# Mutating a minibinder against a DUF2623 domain-containing protein

The target is a DUF2623 domain-containing protein from Enterobacteriaceae.

Target sequence: MHNHFGKGLLAGLNTASPHPCGEQARFCNEYTRGFVLGYCYRLWKQTGEKSVGALEAGRLTRQYQLDRDIMVEFFTEFKSDRAVHYFNLGYGSRR

Starting binder sequence: HELEFIQFMLRLTQIQYRNARIELRRYRAREASGEAEPGDGDIIAFLERLIPIKRRRIAELIVLDRELIAEERAAA

Every structure and outcome here comes from a computational prediction, and none is measured in an assay.

## p.Phe46Leu

What does leucine do in place of Phe46 in the binder's second helix?

Prediction: The mutant ties with the starting design, which remains the incumbent. Phe46 lies against target Asp69 and Ile70, while leucine keeps only Asp69, so the ring seems dispensable here.

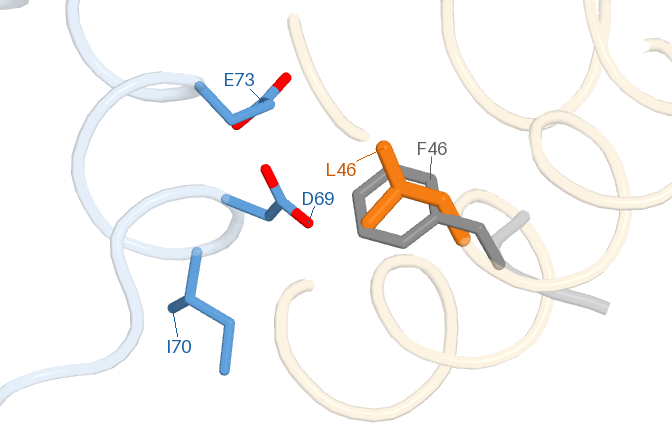
Position 46 in p.Phe46Leu with target Asp69, Ile70 and Glu73, showing the old side chain in gray, the new in orange and the target's residues in blue. Each close-up shows one of several predicted models, with close polar atoms joined by dashes; the text counts only contacts that most of the models share.

## p.Glu4Met, p.Thr13Ile and p.Lys54Met

How does the binder fare with these three hydrophobic replacements?

Prediction: It comes out far behind. The original residues only graze the target: Glu4 at Tyr41, Thr13 at Phe74, and Lys54 at Glu73 and Phe74. The mutant cannot be placed reliably, and such light contacts do not explain the loss.

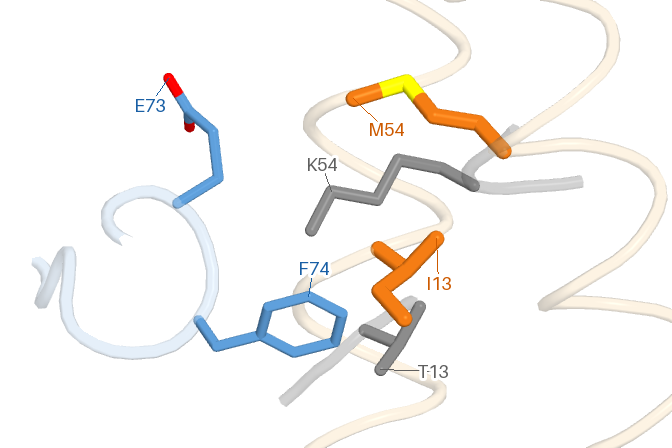
p.Lys54Met and p.Thr13Ile beside target Glu73 and Phe74.

## p.Phe5Leu, p.Phe8Gln and p.Glu60Asn

What follows when two first-helix rings are replaced along with Glu60?

Prediction: The modelled interaction gets much weaker. Binder Phe5 contacts target Leu9, Leu13, Gly38 and Tyr41, but leucine keeps only Leu13 and Tyr41. Gln8 largely gives up the contact with target Tyr41 and Trp44, while Asn60 makes a backbone hydrogen bond with target Asn3. Lost aromatic packing is a plausible cause, though no mutation is isolated.

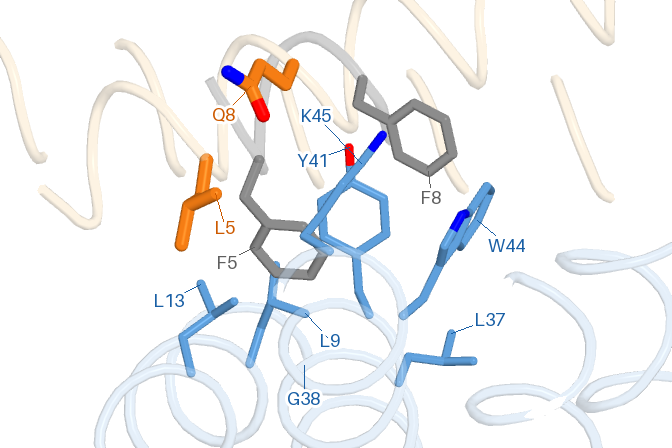
p.Phe5Leu and p.Phe8Gln among target Leu9, Leu13, Tyr41 and Trp44.

## p.Arg57Asp

What does reversing this charge in the second helix do?

Prediction: The mutant comes out ahead and becomes the incumbent. Arg57 forms a salt bridge with target Glu30 but sits near the positive Arg33. Aspartate reverses that arrangement, pairing with Arg33 near Glu30, and still touches target Phe5. Binder Glu60 also gains hydrogen bonds to the backbone of target Phe5 and Gly6. Arg33 may be the better partner, or the shorter side chain may let the helix settle.

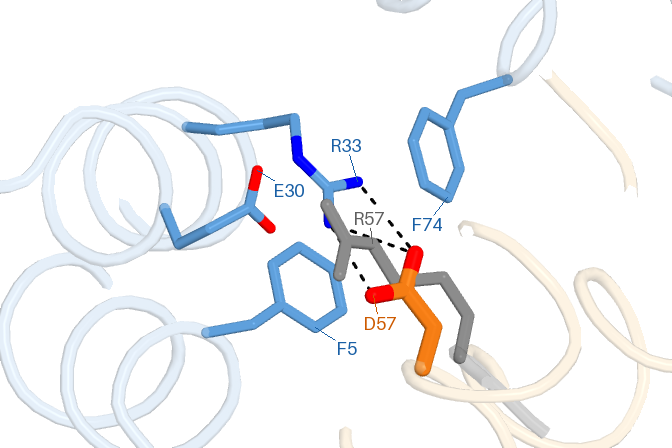
p.Arg57Asp with target Phe5, Glu30 and Arg33.

## p.Ile6Leu, p.Asp57Phe and p.Ala59Tyr

How do two new rings and a leucine affect the incumbent?

Prediction: They are expected to reduce affinity sharply, and no dependable complex emerges. In the incumbent, Ile6 rests against target Leu9 and Leu10, and Ala59 has no consistent partner. Phe57 cannot pair with target Arg33, which may contribute.

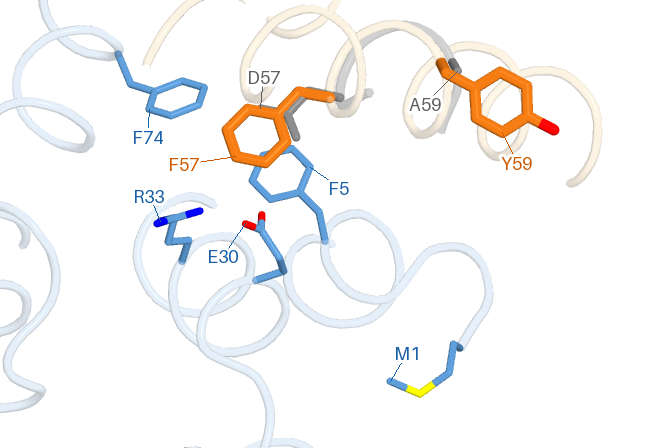
p.Asp57Phe and p.Ala59Tyr near target Phe5, Glu30 and Arg33.

## p.Ile53Pro, p.Arg56Ala and p.Ala59Ile

What happens with these three mutations along the second helix?

Prediction: The mutant is inferior by the score. Pro53 loses most of isoleucine's contact with target Ile70, and proline may also strain the helix. Position 56 trades a light touch on target Glu30 for one on Asn3, and position 59 still lacks a stable partner.

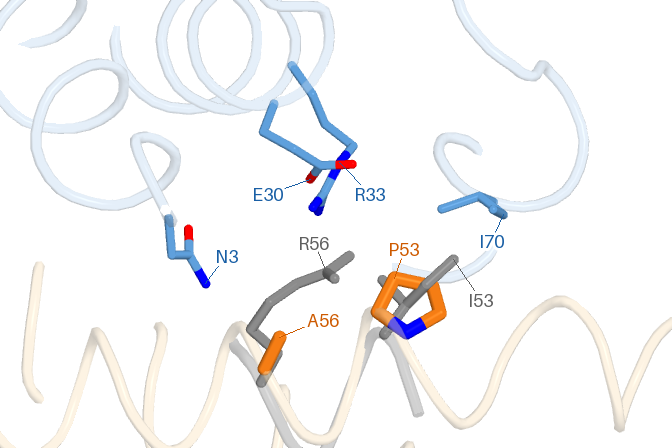
p.Ile53Pro and p.Arg56Ala with target Asn3, Glu30, Arg33 and Ile70.

## p.Phe5Gly, p.Phe8Tyr and p.Leu12Lys

How does this reworking of the first helix fare?

Prediction: The modelled interaction gets stronger, and all three mutations are carried forward. Gly5 gives up most of the old ring's contacts, but binder Ile6 now reaches target Leu13 and Met9 reaches target Leu37. Tyr8 stays against target Tyr41 and Trp44, and Lys12 meets target Phe74 where leucine met Glu77 and Phe78. Removing bulk may let the helix reseat, although the credit cannot be divided from this mutant alone.

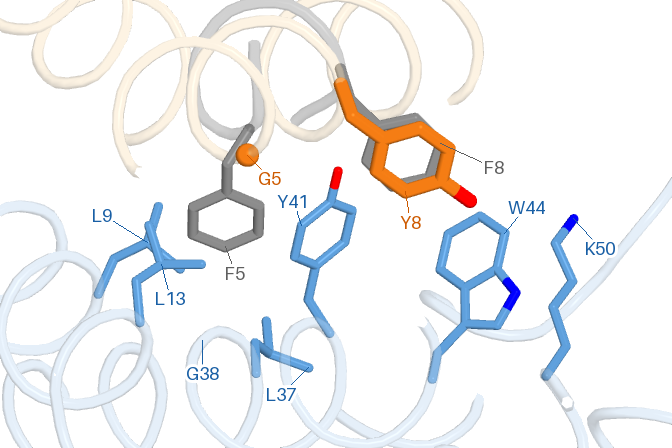
p.Phe8Tyr and p.Phe5Gly facing target Leu9, Leu13, Tyr41 and Trp44.

## p.Glu2Val, p.Arg49Gln and p.Ile53Val

What comes of removing two charges and trimming Ile53?

Prediction: The mutant falls far behind, with its placement uncertain. Valine cannot reproduce Glu2's hydrogen bond to target Asn14, nor glutamine Arg49's salt bridge to target Asp67. Val53 also offers less surface to target Ile70. Any of these could matter.

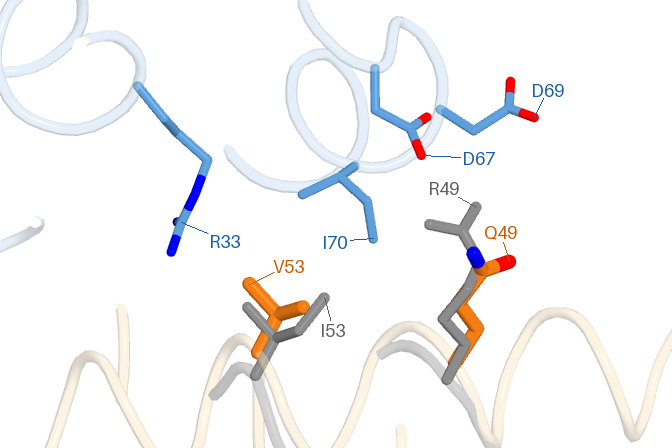
p.Arg49Gln and p.Ile53Val laid onto the incumbent's pose, near target Asp67, Asp69 and Ile70.

## p.Lys12Leu

What does restoring leucine at binder position 12 do?

Prediction: It is expected to reduce affinity, so Lys12 stays. Leucine returns to target Glu77 and Phe78 and leaves Phe74. This single reversal supports lysine in the present setting, perhaps because its long chain can lie along Phe74 with the charge exposed.

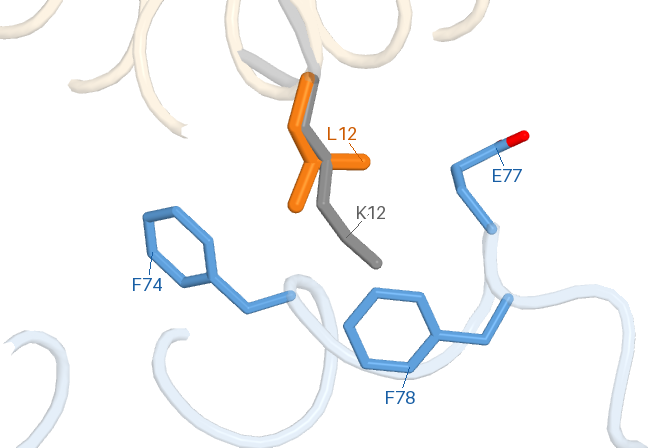
p.Lys12Leu with target Phe74, Glu77 and Phe78.

## p.Glu4Ala, p.Tyr8Leu and p.Gln16Glu

How does the first helix respond to these mutations?

Prediction: The modelled interaction weakens greatly. Leu8 only brushes target Tyr41 and loses Trp44. Glu16 loses glutamine's hydrogen bond to the backbone of target Phe74, probably because a carboxylate cannot donate one. Ala4 gives up only a faint contact with target Tyr41.

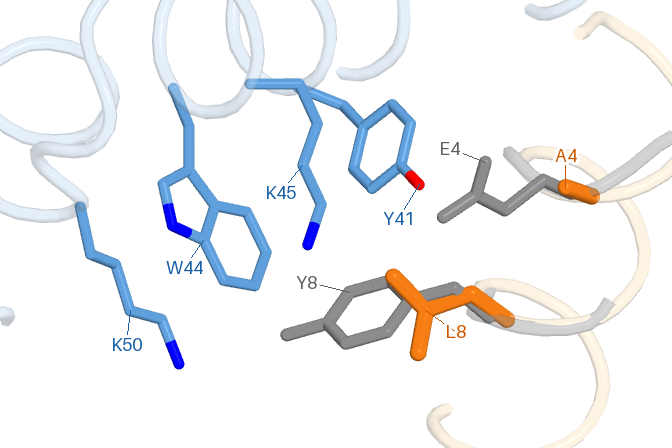
p.Tyr8Leu and p.Glu4Ala near target Tyr41, Trp44, Lys45 and Lys50.

## p.Tyr8Phe, p.Arg49Met and p.Asp57Val

What if three polar side chains become nonpolar?

Prediction: The mutant is far inferior by the score and has no trustworthy docked structure. Met49 and Val57 cannot form the salt bridges to target Asp67 and Arg33. These are likelier causes than Phe8, which contacted target Tyr41 and Trp44 in earlier designs.

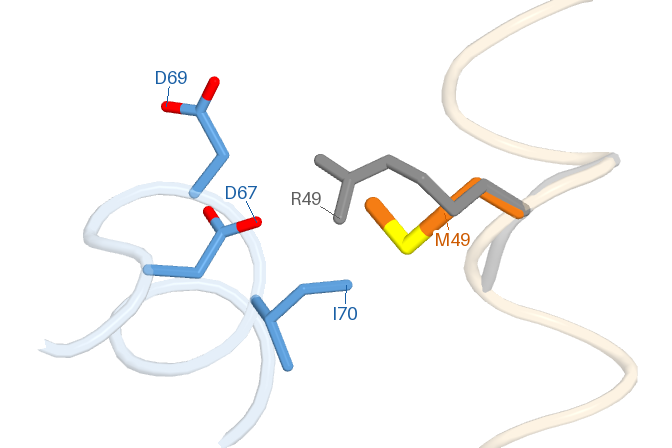
p.Arg49Met laid onto the incumbent's pose, beside target Asp67, Asp69 and Ile70.

## p.Tyr8His, p.Gln16His and p.Glu60Arg

How do two histidines and a charge reversal compare with the incumbent?

Prediction: They come out about level, and the incumbent stays. His8 keeps a ring against target Tyr41 and Trp44. His16 hydrogen-bonds to target Glu73 and to the backbone of Glu73 and Thr76, while Arg60 loses the bonds to the backbone of target Phe5 and Gly6. Gains and losses may cancel.

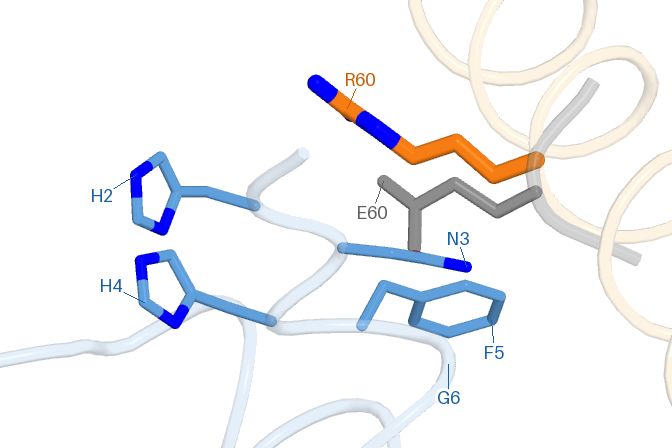
p.Glu60Arg beside target residues His2 to Gly6.

## p.Gly5Phe, p.Leu50Gln and p.Glu60Ala

What happens when binder Phe5 returns with two second-helix mutations?

Prediction: The mutant comes out behind. The ring regains its old contacts, but binder Ile6 loses target Leu13 and Met9 loses target Leu9. Gln50 loosens the contact with target Glu73, and Ala60 cannot hydrogen-bond to the target backbone. Refilling position 5 is not enough to offset whatever is lost.

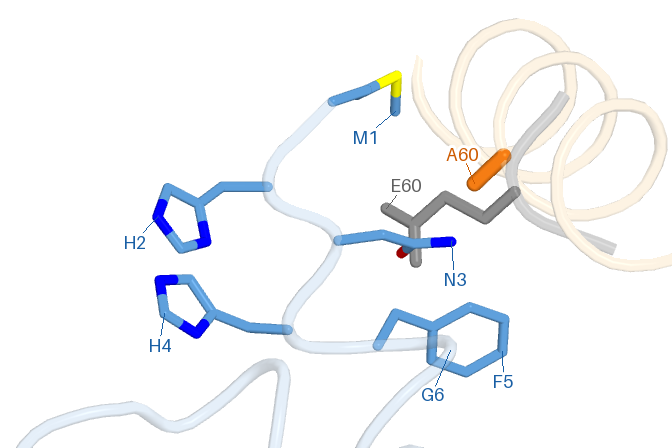
p.Glu60Ala beside target residues Met1 to Gly6.

## p.Leu50Gln, p.Arg56Met and p.Glu60Asp

How does Gln50 fare in this different company?

Prediction: A large drop in affinity is expected. Gln50 shifts from target Glu73 to Ile70, and Met56 loses the salt bridge that Arg56 makes with target Glu30 in the incumbent. The shorter Asp60 bonds to the backbone of target Gly6 but no longer Phe5. These losses may add up.

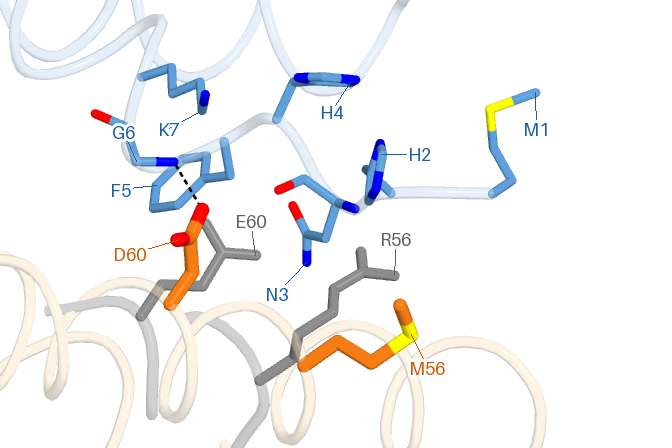
p.Glu60Asp and p.Arg56Met near target Asn3, Phe5 and Gly6.

## p.Glu2Asn

What does a neutral amide do at the start of the binder?

Prediction: The modelled interaction is essentially unchanged, and Glu2 is kept. Asparagine preserves the hydrogen bond to target Asn14 and touches target Leu10, suggesting that the negative charge is unnecessary.

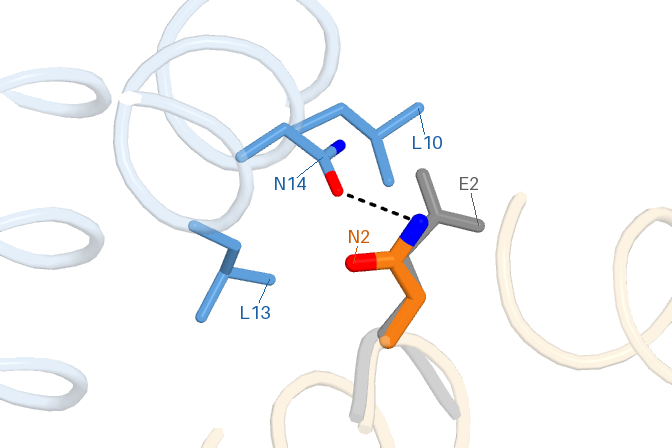
p.Glu2Asn with target Leu10, Leu13 and Asn14.

## p.Glu2Asp, p.Gln16Glu and p.Glu60Trp

What results from mutating these three hydrogen-bonding residues together?

Prediction: The mutant ranks far behind, and its binding position is unresolved. Glu16 lacks a donor for the backbone of target Phe74, and bulky Trp60 replaces the carboxylate that bonds to target Phe5 and Gly6. Asp2 has less reach toward target Asn14, though the similarly short asparagine manages. The causes cannot be separated.

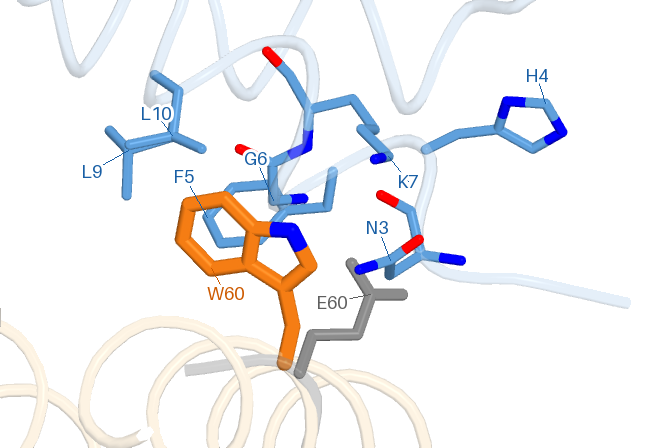
p.Glu60Trp laid onto the incumbent's pose, near target Asn3, Phe5 and Gly6.

## p.Met9Phe, p.Thr13Ile and p.Leu64Val

How does reshaping the binder's hydrophobic face turn out?

Prediction: The mutant is superior by the score and becomes the incumbent. Phe9 keeps methionine's partners, target Leu9, Leu37, Tyr41 and Phe74, and its ring may fit them more snugly. Ile13 presses against target Phe5 and Phe74, where threonine only skimmed Phe74. Val64 retains target Gly6 and Leu10, and binder Leu61 gains target Leu9. Ile13 also appears in an earlier losing mutant, so it does not guarantee a gain.

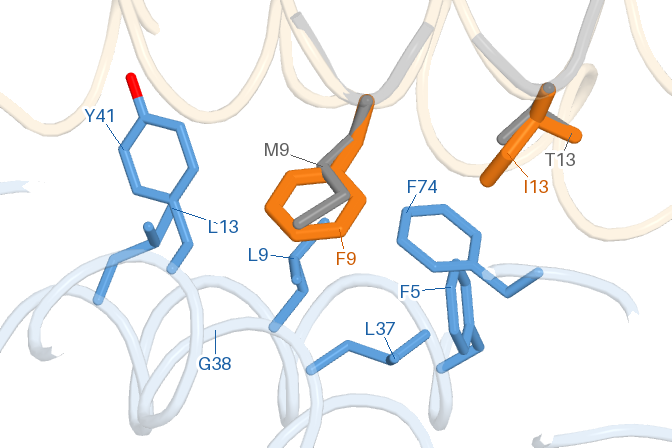
p.Met9Phe and p.Thr13Ile among target Phe5, Leu9, Leu37, Tyr41 and Phe74.

## p.Ile13Gln

What does a polar amide do at binder position 13?

Prediction: The modelled interaction gets far weaker. Gln13 keeps target Phe74 but loses target Phe5, and binder Gln16 loses its hold on Phe74. New hydrogen bonds elsewhere do not compensate. The site seems to prefer a compact, branched side chain to a long polar one.

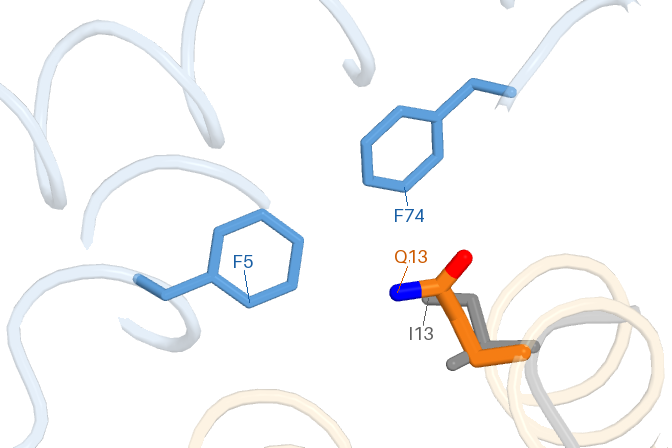
p.Ile13Gln with target Phe5 and Phe74.

## p.Tyr8Val, p.Lys54His and p.Asp57Gln

What happens when a ring and two charged residues are exchanged?

Prediction: Affinity is expected to fall steeply, and the complex cannot be modelled with confidence. Val8 has no ring for target Tyr41 and Trp44. His54 is unlikely to preserve lysine's salt bridge to target Glu73, and Gln57 has no charge for target Arg33. Each could contribute.

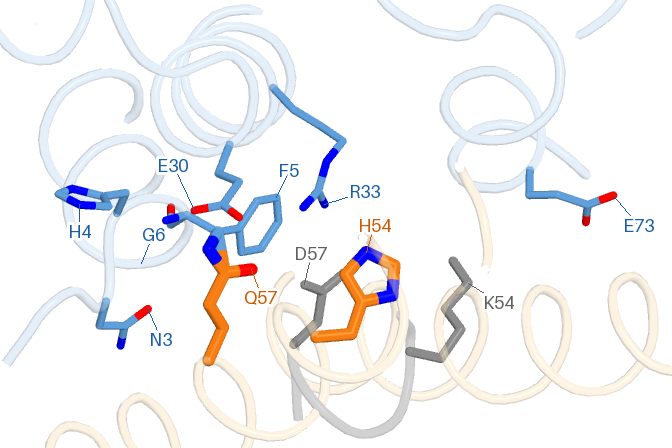
p.Asp57Gln and p.Lys54His near target Phe5, Glu30, Arg33 and Glu73.

## What this target wants from a binder

The best design carries p.Phe5Gly, p.Phe8Tyr, p.Met9Phe, p.Thr13Ile, p.Leu12Lys, p.Arg57Asp and p.Leu64Val. It comes out far ahead of the start in the prediction, with a confidently modelled interface.

Final binder sequence: HELEGIQYFLRKIQIQYRNARIELRRYRAREASGEAEPGDGDIIAFLERLIPIKRRDIAELIVVDRELIAEERAAA

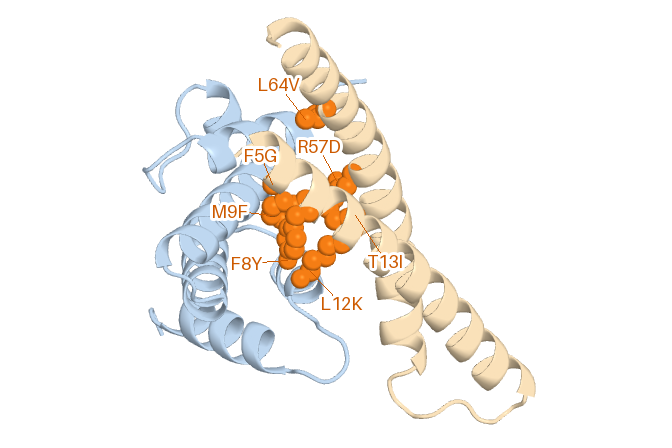
The final complex, with the target pale blue, the binder pale orange and side chains that differ from the start as orange spheres.

The predictions favor a hydrophobic center: binder Ile6, Phe9, Ile13, Leu61 and Val64 cover target Phe5, Leu9, Leu10, Leu13, Leu37, Tyr41 and Phe74. They also favor a ring at binder position 8 against target Tyr41 and Trp44, and lysine over leucine at position 12. Binder position 5 can do without a side chain.

Around this center, the favored design pairs binder Asp57 with target Arg33, Arg49 with Asp67, Lys54 with Glu73 and Arg56 with Glu30, while binder Leu50 and Ile53 rest on target Glu73 and Ile70. It places a hydrogen-bonding group at position 2 for target Asn14, a donor at 16 for the backbone around target Phe74, and glutamate at 60 for the backbone of target Phe5 and Gly6, though that last contact appears negotiable.

The predictions disfavor glutamine at binder position 13. They also argue against losing the ring at 8, placing glutamate at 16, putting proline at 53 or removing the salt bridges, although these warnings rest on mutants with several mutations at once.